A tyrosine, with an arginine one helical turn to one side and a leucine one turn to the other, marked a largely helical site on the target, the R-phycoerythrin beta chain.

Target sequence: MLDAFSRVISNADAKAAYVGGSDLQALRTFISDGNKRLDAVNYIVSNSSCIVSDAISGMICENPGLITPGGNCYTNRRMAACLRDGEIILRYISYALLAGDSSVLEDRCLNGLKETYIALGVPTNSTVRAVSIMKAAVGAFISNTASQRKGEVIEGDCSALAAEIASYCDRISAAVS

Starting minibinder sequence: GADEKADALPDAIEAGALGDWSPKERRLFRFAAYIMYKFRGKGLSDEDVREALQEYIEIENSN

The predicted pose of the binder on its target:
Amino acid sequence: MLDAFSRVISNADAKAAYVGGSDLQALRTFISDGNKRLDAVNYIVSNSSCIVSDAISGMICENPGLITPGGNCYTNRRMAACLRDGEIILRYISYALLAGDSSVLEDRCLNGLKETYIALGVPTNSTVRAVSIMKAAVGAFISNTASQRKGEVIEGDCSALAAEIASYCDRISAAVS
Amino acid sequence: GADEKADALPDAIEAGALGDWSPKERRLFRFAAYIMYKFRGKGLSDEDVREALQEYIEIENSN
Repeated sequence: MLDAFSRVISNADAKAAYVGGSDLQALRTFISDGNKRLDAVNYIVSNSSCIVSDAISGMICENPGLITPGGNCYTNRRMAACLRDGEIILRYISYALLAGDSSVLEDRCLNGLKETYIALGVPTNSTVRAVSIMKAAVGAFISNTASQRKGEVIEGDCSALAAEIASYCDRISAAVS
Repeated sequence: GADEKADALPDAIEAGALGDWSPKERRLFRFAAYIMYKFRGKGLSDEDVREALQEYIEIENSN
């Protein structure tokens, strides 16, 4: 499993060289952006239930069959499973953010996810829609577009961090498509 | 302090029912958070970055 530190070590080992140049600068950038990164992780952790509830509601709006008999969110038990899956996905986004690398998300969350959802009859387009809603919610917080109304902001330019989060969400959508 | 904030992040992550993190993985995530808090609002020299990396390697090589 890679993170920002272990990626730098791995790159240097592959070149049989000491850590330097662009690898050292990449690690400096990761550490320097750390306050924004940690604020994003804390937002996700503190708001996960709301983010997931909004995403599942939007998914159901597009595919009401999910909450009819036989649907993947029909019954209290299946709805709880849908919400739990959304929370697990969002948690792995937060792990990837903390690590600065998608490998923890890919290896521990996304591996085999498509095959599992196909076997259970989970509609892939509905899953992609739920992920898109989570992406928009986290992106709005990171880009400070929603924060003026809530009185909390992440200071400074967050465009690189927002792009990183979007890439993790896009990996999830690709993995289930 | 930075240590207290760094210690809180692994617990919050575990609250999401992902309890299979190894003790080493938890220490490495906690270390990343600690370093981010330590240098918040400060400039980093090349030596600061190299020292953080060395400390990471020592954790990675521990039991």

Each mutant was compared with its parent, the best design up to that point. All structures and binding effects were computed rather than measured, and could be mistaken.

The complex with the binder bearing L9H, in its first helix, was predicted to be about as tight as the parent's. Histidine put a polar ring in place of a hydrophobic side chain, but neither design settled into a reliable position on the target, so there were no contacts to interpret. Leucine stayed.

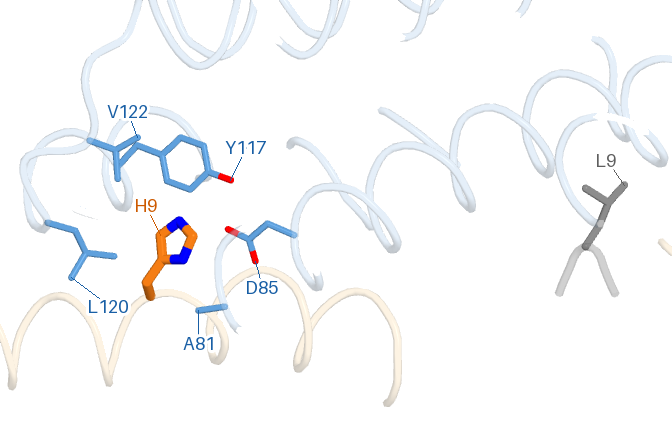
Binder mutation L9H near target A81, D85 and Y117, with the parent laid onto the mutant's pose, the old side chain gray, the new one orange and target residues blue. Here and below, any dashes link polar atoms that lie close in one sampled model; a bond that most other predictions lack is treated as absent in the text.

The A52V change, in the binder's third helix, was computed to be neutral for binding. Valine added some hydrophobic bulk, yet the binder's placement remained uncertain, and the mutation was set aside.

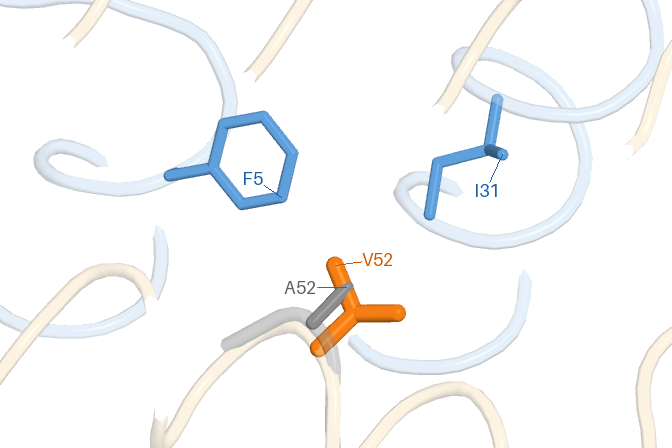
Binder mutation A52V with target F5 and I31.

M36E, in the second helix, was expected to weaken binding and was dropped. It replaced a flexible, nonpolar side chain with a charged one that is costly to bury. That might have been the cause, but neither design was docked reliably enough to tell.

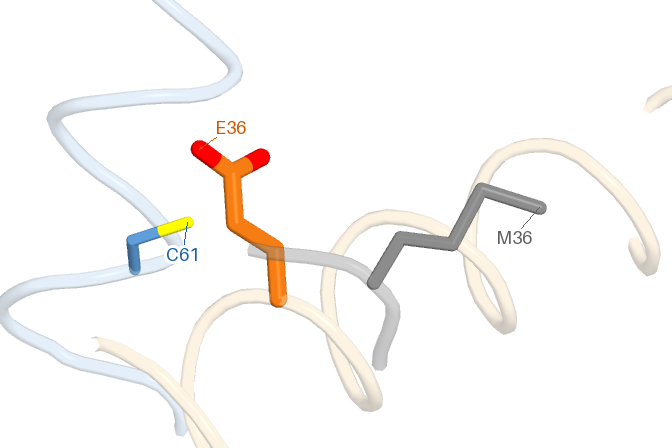
Binder mutation M36E near target C61, with the parent overlaid on the mutant's pose.

For G16I, in the first helix, the prediction was a large improvement. The binder now took up a well-defined position, with its new isoleucine against target L98. Glycine has no side chain to bury and tends to loosen a helix, so isoleucine probably supplied a hydrophobic anchor, a steadier backbone, or both. This mutant became the parent.

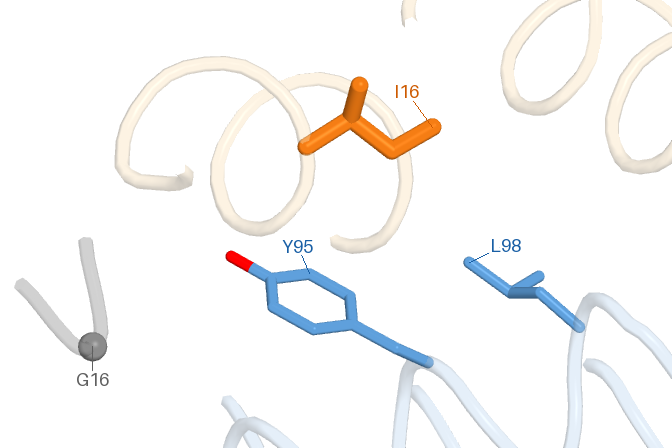
Binder mutation G16I with target Y95 and L98, the parent overlaid on the mutant's pose.

The modelled interface for E25W, in the second helix, was worse than the parent's. Glutamate had formed a salt bridge with target R108, whereas tryptophan lay against target M1, A99 and V104. The binder shifted, and its D11 lost contact with target N42, V45 and S46. The bulky ring apparently disrupted more than its new packing repaid, and glutamate was kept.

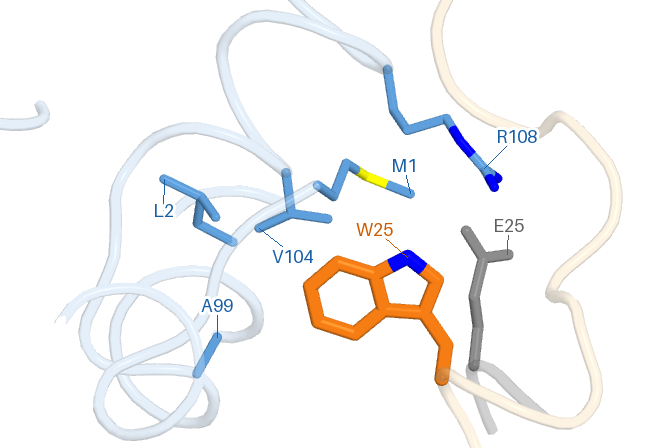
Binder mutation E25W among target M1, A99, V104 and R108.

With K5R in the first helix, the predicted complex was about as tight as before. Lysine had made a salt bridge with target D39, while arginine, despite carrying the same charge, found no lasting partner. That ion pair therefore seemed to contribute little, as is common for exposed charges. The parent was unchanged.

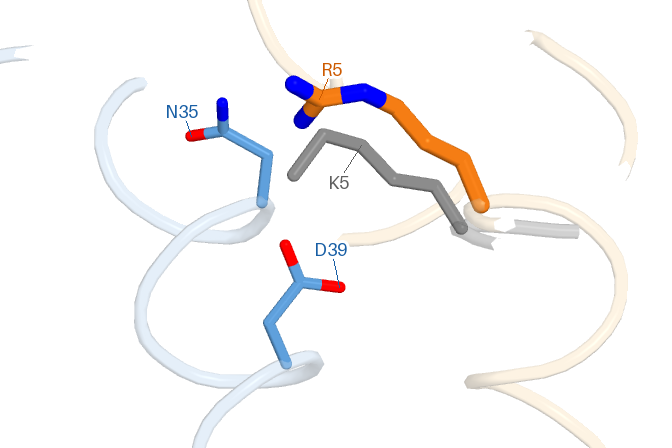
Binder mutation K5R with target N35 and D39.

The L18N change, in the loop after the first helix, was neutral for predicted binding and was not kept. Leucine had rested on target R91, and the polar asparagine made no consistent contact. Elsewhere, binder L28 and A32 gained packing at the target's N-terminus while binder Y56 lost its hold on target D3, so gains and losses may have cancelled.

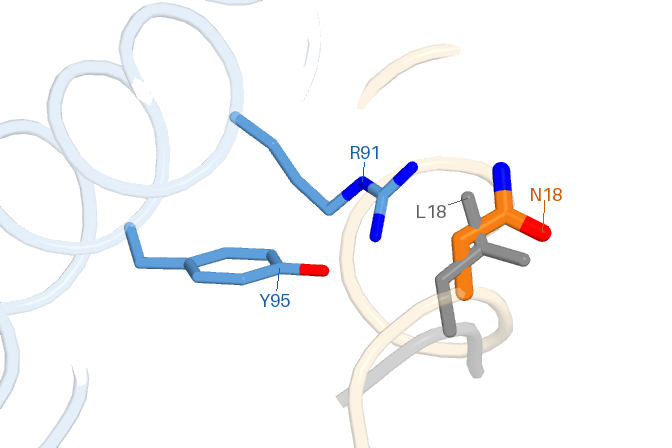
Binder mutation L18N with target R91 and Y95.

W21L, in the same loop, was expected to improve binding. Tryptophan had touched target Y95, V104 and R108, and leucine kept only Y95. However, binder A8 now reached target N42, and binder L28 met target M1 and L2, although some other contacts were lost. The smaller side chain perhaps let the neighboring helices seat better. W21L was carried forward.

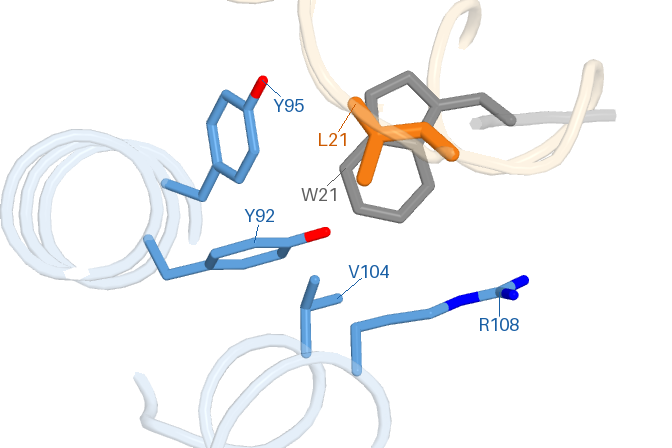
Binder mutation W21L among target Y92, Y95, V104 and R108.

L44I, in the loop before the third helix, amounted to a neutral change in the prediction. Isoleucine preserved the backbone hydrogen bond to target R28 and the packing against target I31 and S32. It also leaned on R28, without evident benefit, so the parent retained leucine.

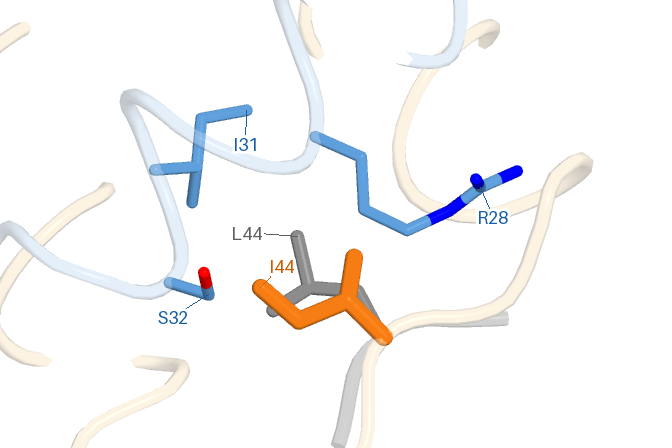
Binder mutation L44I with target R28, I31 and S32.

The computed interface for L44V was about equal to the parent's. The shorter valine still lay against target R28, I31 and S32, but the backbone hydrogen bond disappeared, and contacts elsewhere came and went. The position seemed tolerant of different aliphatic shapes. The mutation was not adopted.

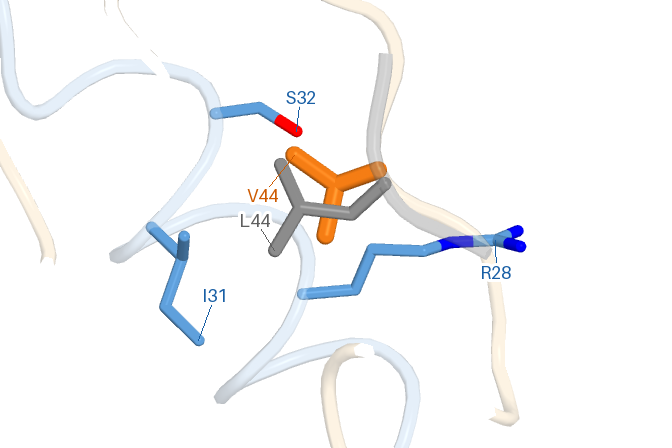
Binder mutation L44V with target R28, I31 and S32.

The binder bearing K5T was predicted to hold the target about as tightly as the parent did. In this parent the lysine had no persistent contact with the target, and threonine made none either. As with arginine, the result suggested that little depended on this side chain, and lysine stayed.

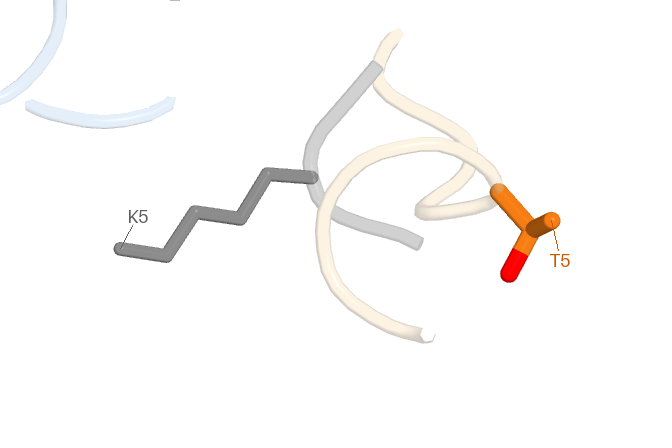
Binder mutation K5T, with the parent overlaid on the mutant's pose and no target residue near enough to draw.

The L18P change helped predicted binding. Leucine had by now only grazed target R91 and Y95, whereas with proline the loop backbone formed a hydrogen bond to R91. Binder L9 gained packing against target V41 and L98, and binder A12 against target V45, as binder A8 and D11 lost contacts. Since asparagine had been neutral here in an earlier parent, the benefit plausibly came from proline's restraint of the backbone more than from removing leucine. This mutant became the parent.

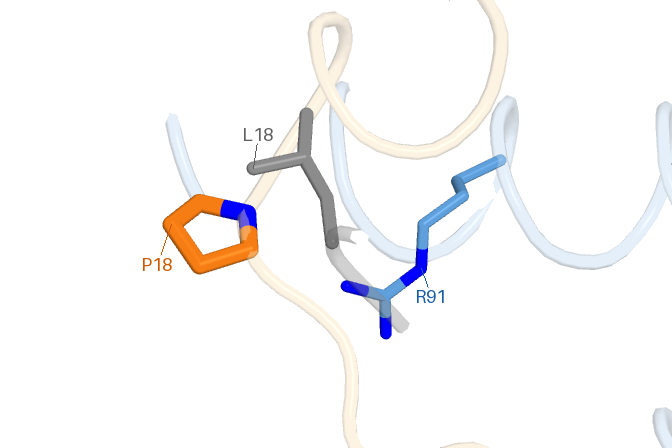
Binder mutation L18P with target R91, the parent overlaid on the mutant's pose.

E60I, in the third helix, was expected to weaken binding and was discarded. Glutamate had only brushed target M1, and isoleucine found no stable partner, so local contacts explained little. The cost may have been indirect: binder A12, P18 and L28 lost contacts with target V45, R91 and L2, respectively, although binder Y56 gained target D3.

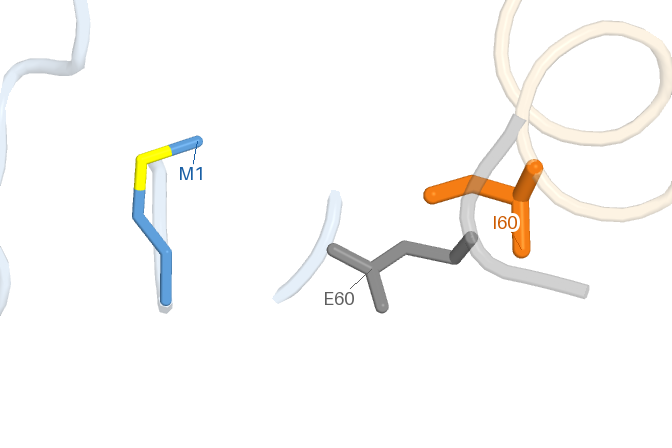
Binder mutation E60I with target M1.

For I16N, the prediction was a setback. In this parent, isoleucine nestled among target V45, S48, E87 and R91, where even the charged residues offer nonpolar stems to pack against. Asparagine held none of these contacts, the binder moved, and its L9, A12 and I13 lost packing too. Asparagine is similar in size but polar, so this result and the earlier one with glycine both pointed to a need for hydrophobic bulk. Isoleucine remained.

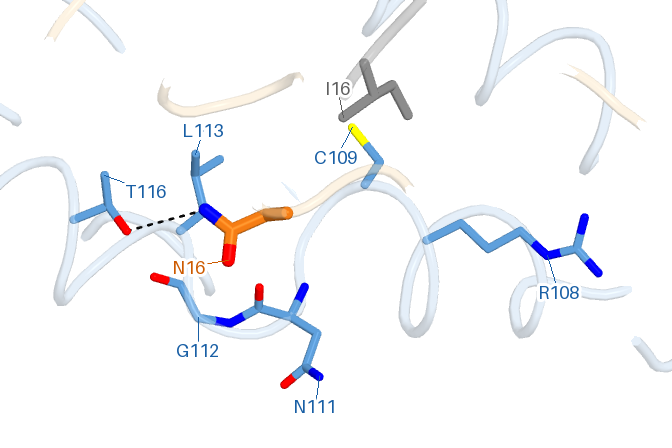
Binder mutation I16N near target R108, C109, N111 and L113, with the parent overlaid on the mutant's pose.

The modelled interface for E25S was on a par with the parent's. Serine gave up the salt bridge to target R108 and scarcely reached target M1. Meanwhile, target R91 lost its hydrogen bond with binder P18 and paired with binder E14. The R108 bridge thus looked dispensable, suggesting that tryptophan's trouble here had been its bulk. The parent kept glutamate.

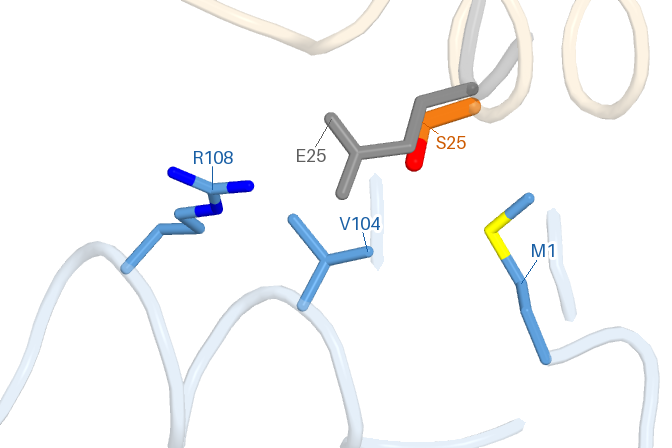
Binder mutation E25S with target M1, V104 and R108.

With V49I in the third helix, the complex was predicted to be looser than the parent's. Both side chains sat against target L24, L27 and R28. Farther away, binder P18 lost its hydrogen bond and binder L28 left target M1 and L2, while a few other contacts formed. The extra carbon may have crowded a snug fit, though the local contacts did not show it. Valine stayed.

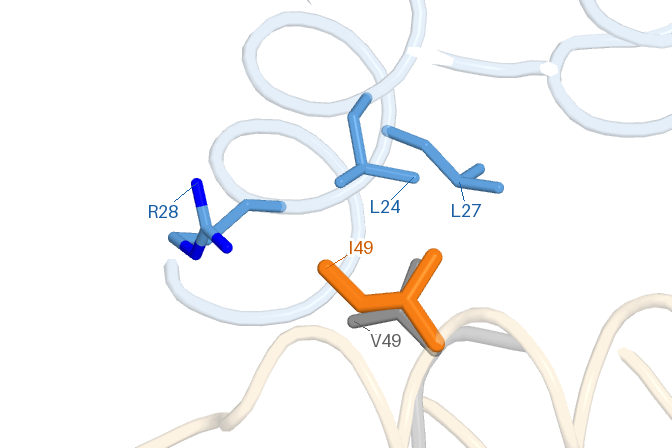
Binder mutation V49I with target L24, L27 and R28.

The P10I change, in the first helix, was computed to help binding and was carried forward. Proline had only skimmed target Y95, and isoleucine did no more at target L98. Binder I13 gained target V45 and the backbone of binder D20 bonded to target Y92, while binder L9, E14 and P18 each lost an interaction. Proline lacks the amide hydrogen used in helical hydrogen bonds, so the gain may have come from a better-shaped helix.

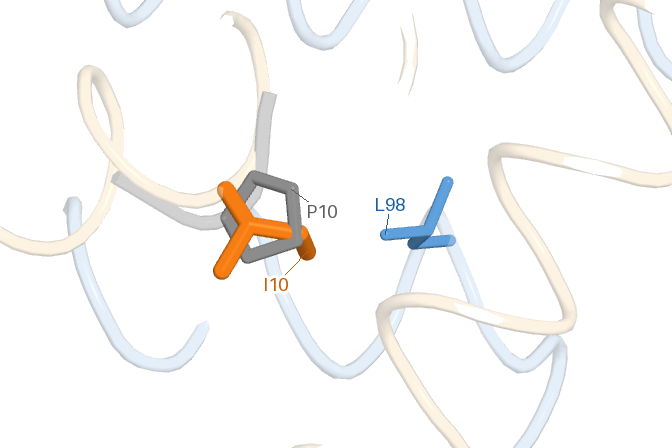
Binder mutation P10I with target L98.

L44V, made again in this newer parent, was expected to leave binding as it was. This time valine kept the backbone hydrogen bond to target R28, and it touched target R28 and S32 as well as I31. The added contacts brought no evident advantage, and leucine was retained.

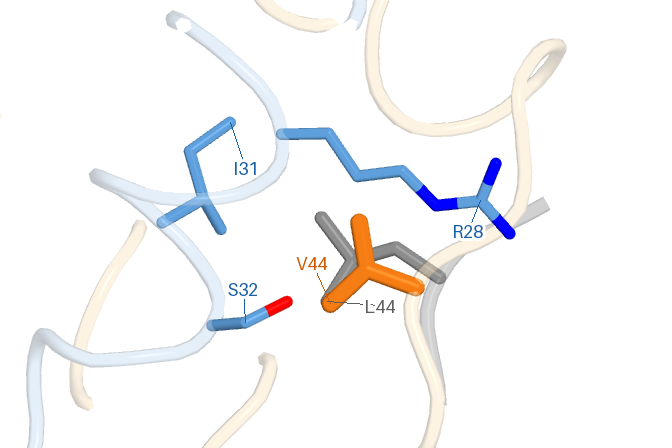
Binder mutation L44V beside target R28, I31 and S32.

The best design in the series combined P10I, G16I, L18P and W21L. It had a confidently modelled interface and was predicted to bind far better than the starting minibinder.

Its sequence: GADEKADALIDAIEAIAPGDLSPKERRLFRFAAYIMYKFRGKGLSDEDVREALQEYIEIENSN

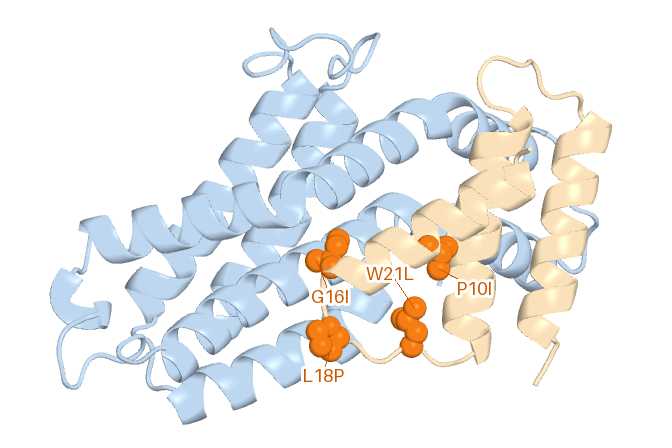
The whole final complex, with the target pale blue, the binder pale orange and the side chains that differ from the start as orange spheres.

Above all, the predictions favored a hydrophobic side chain at binder position 16, set against target V45, S48, E87 and R91. Binder L9, A12 and I13 extended that surface over target V41, V45 and Y95. Nearby, the preferences seemed to concern shape: isoleucine over proline within the helix at position 10, proline in the loop at 18, and leucine over tryptophan at 21, beside target Y95.

The other helices carried the rest of the modelled interface, though most of their positions were never varied. Binder F29, A32, A33 and M36 covered the patch around target Y95 and L98. Binder V49 fitted against target L24 and L27, and binder L53 and Y56 lay along the target's N-terminal stretch. Salt bridges joined binder R40 to target D39 and binder D46 to target R28.

Binder position 5 accepted the polar residues tried, position 44 the aliphatic ones, and position 25 either glutamate or serine. The binder substitutions that the predictions advised against were glycine or asparagine at 16, a bulky ring at 25, a negative charge at 36, isoleucine at 60, and even the small step from valine to isoleucine at 49.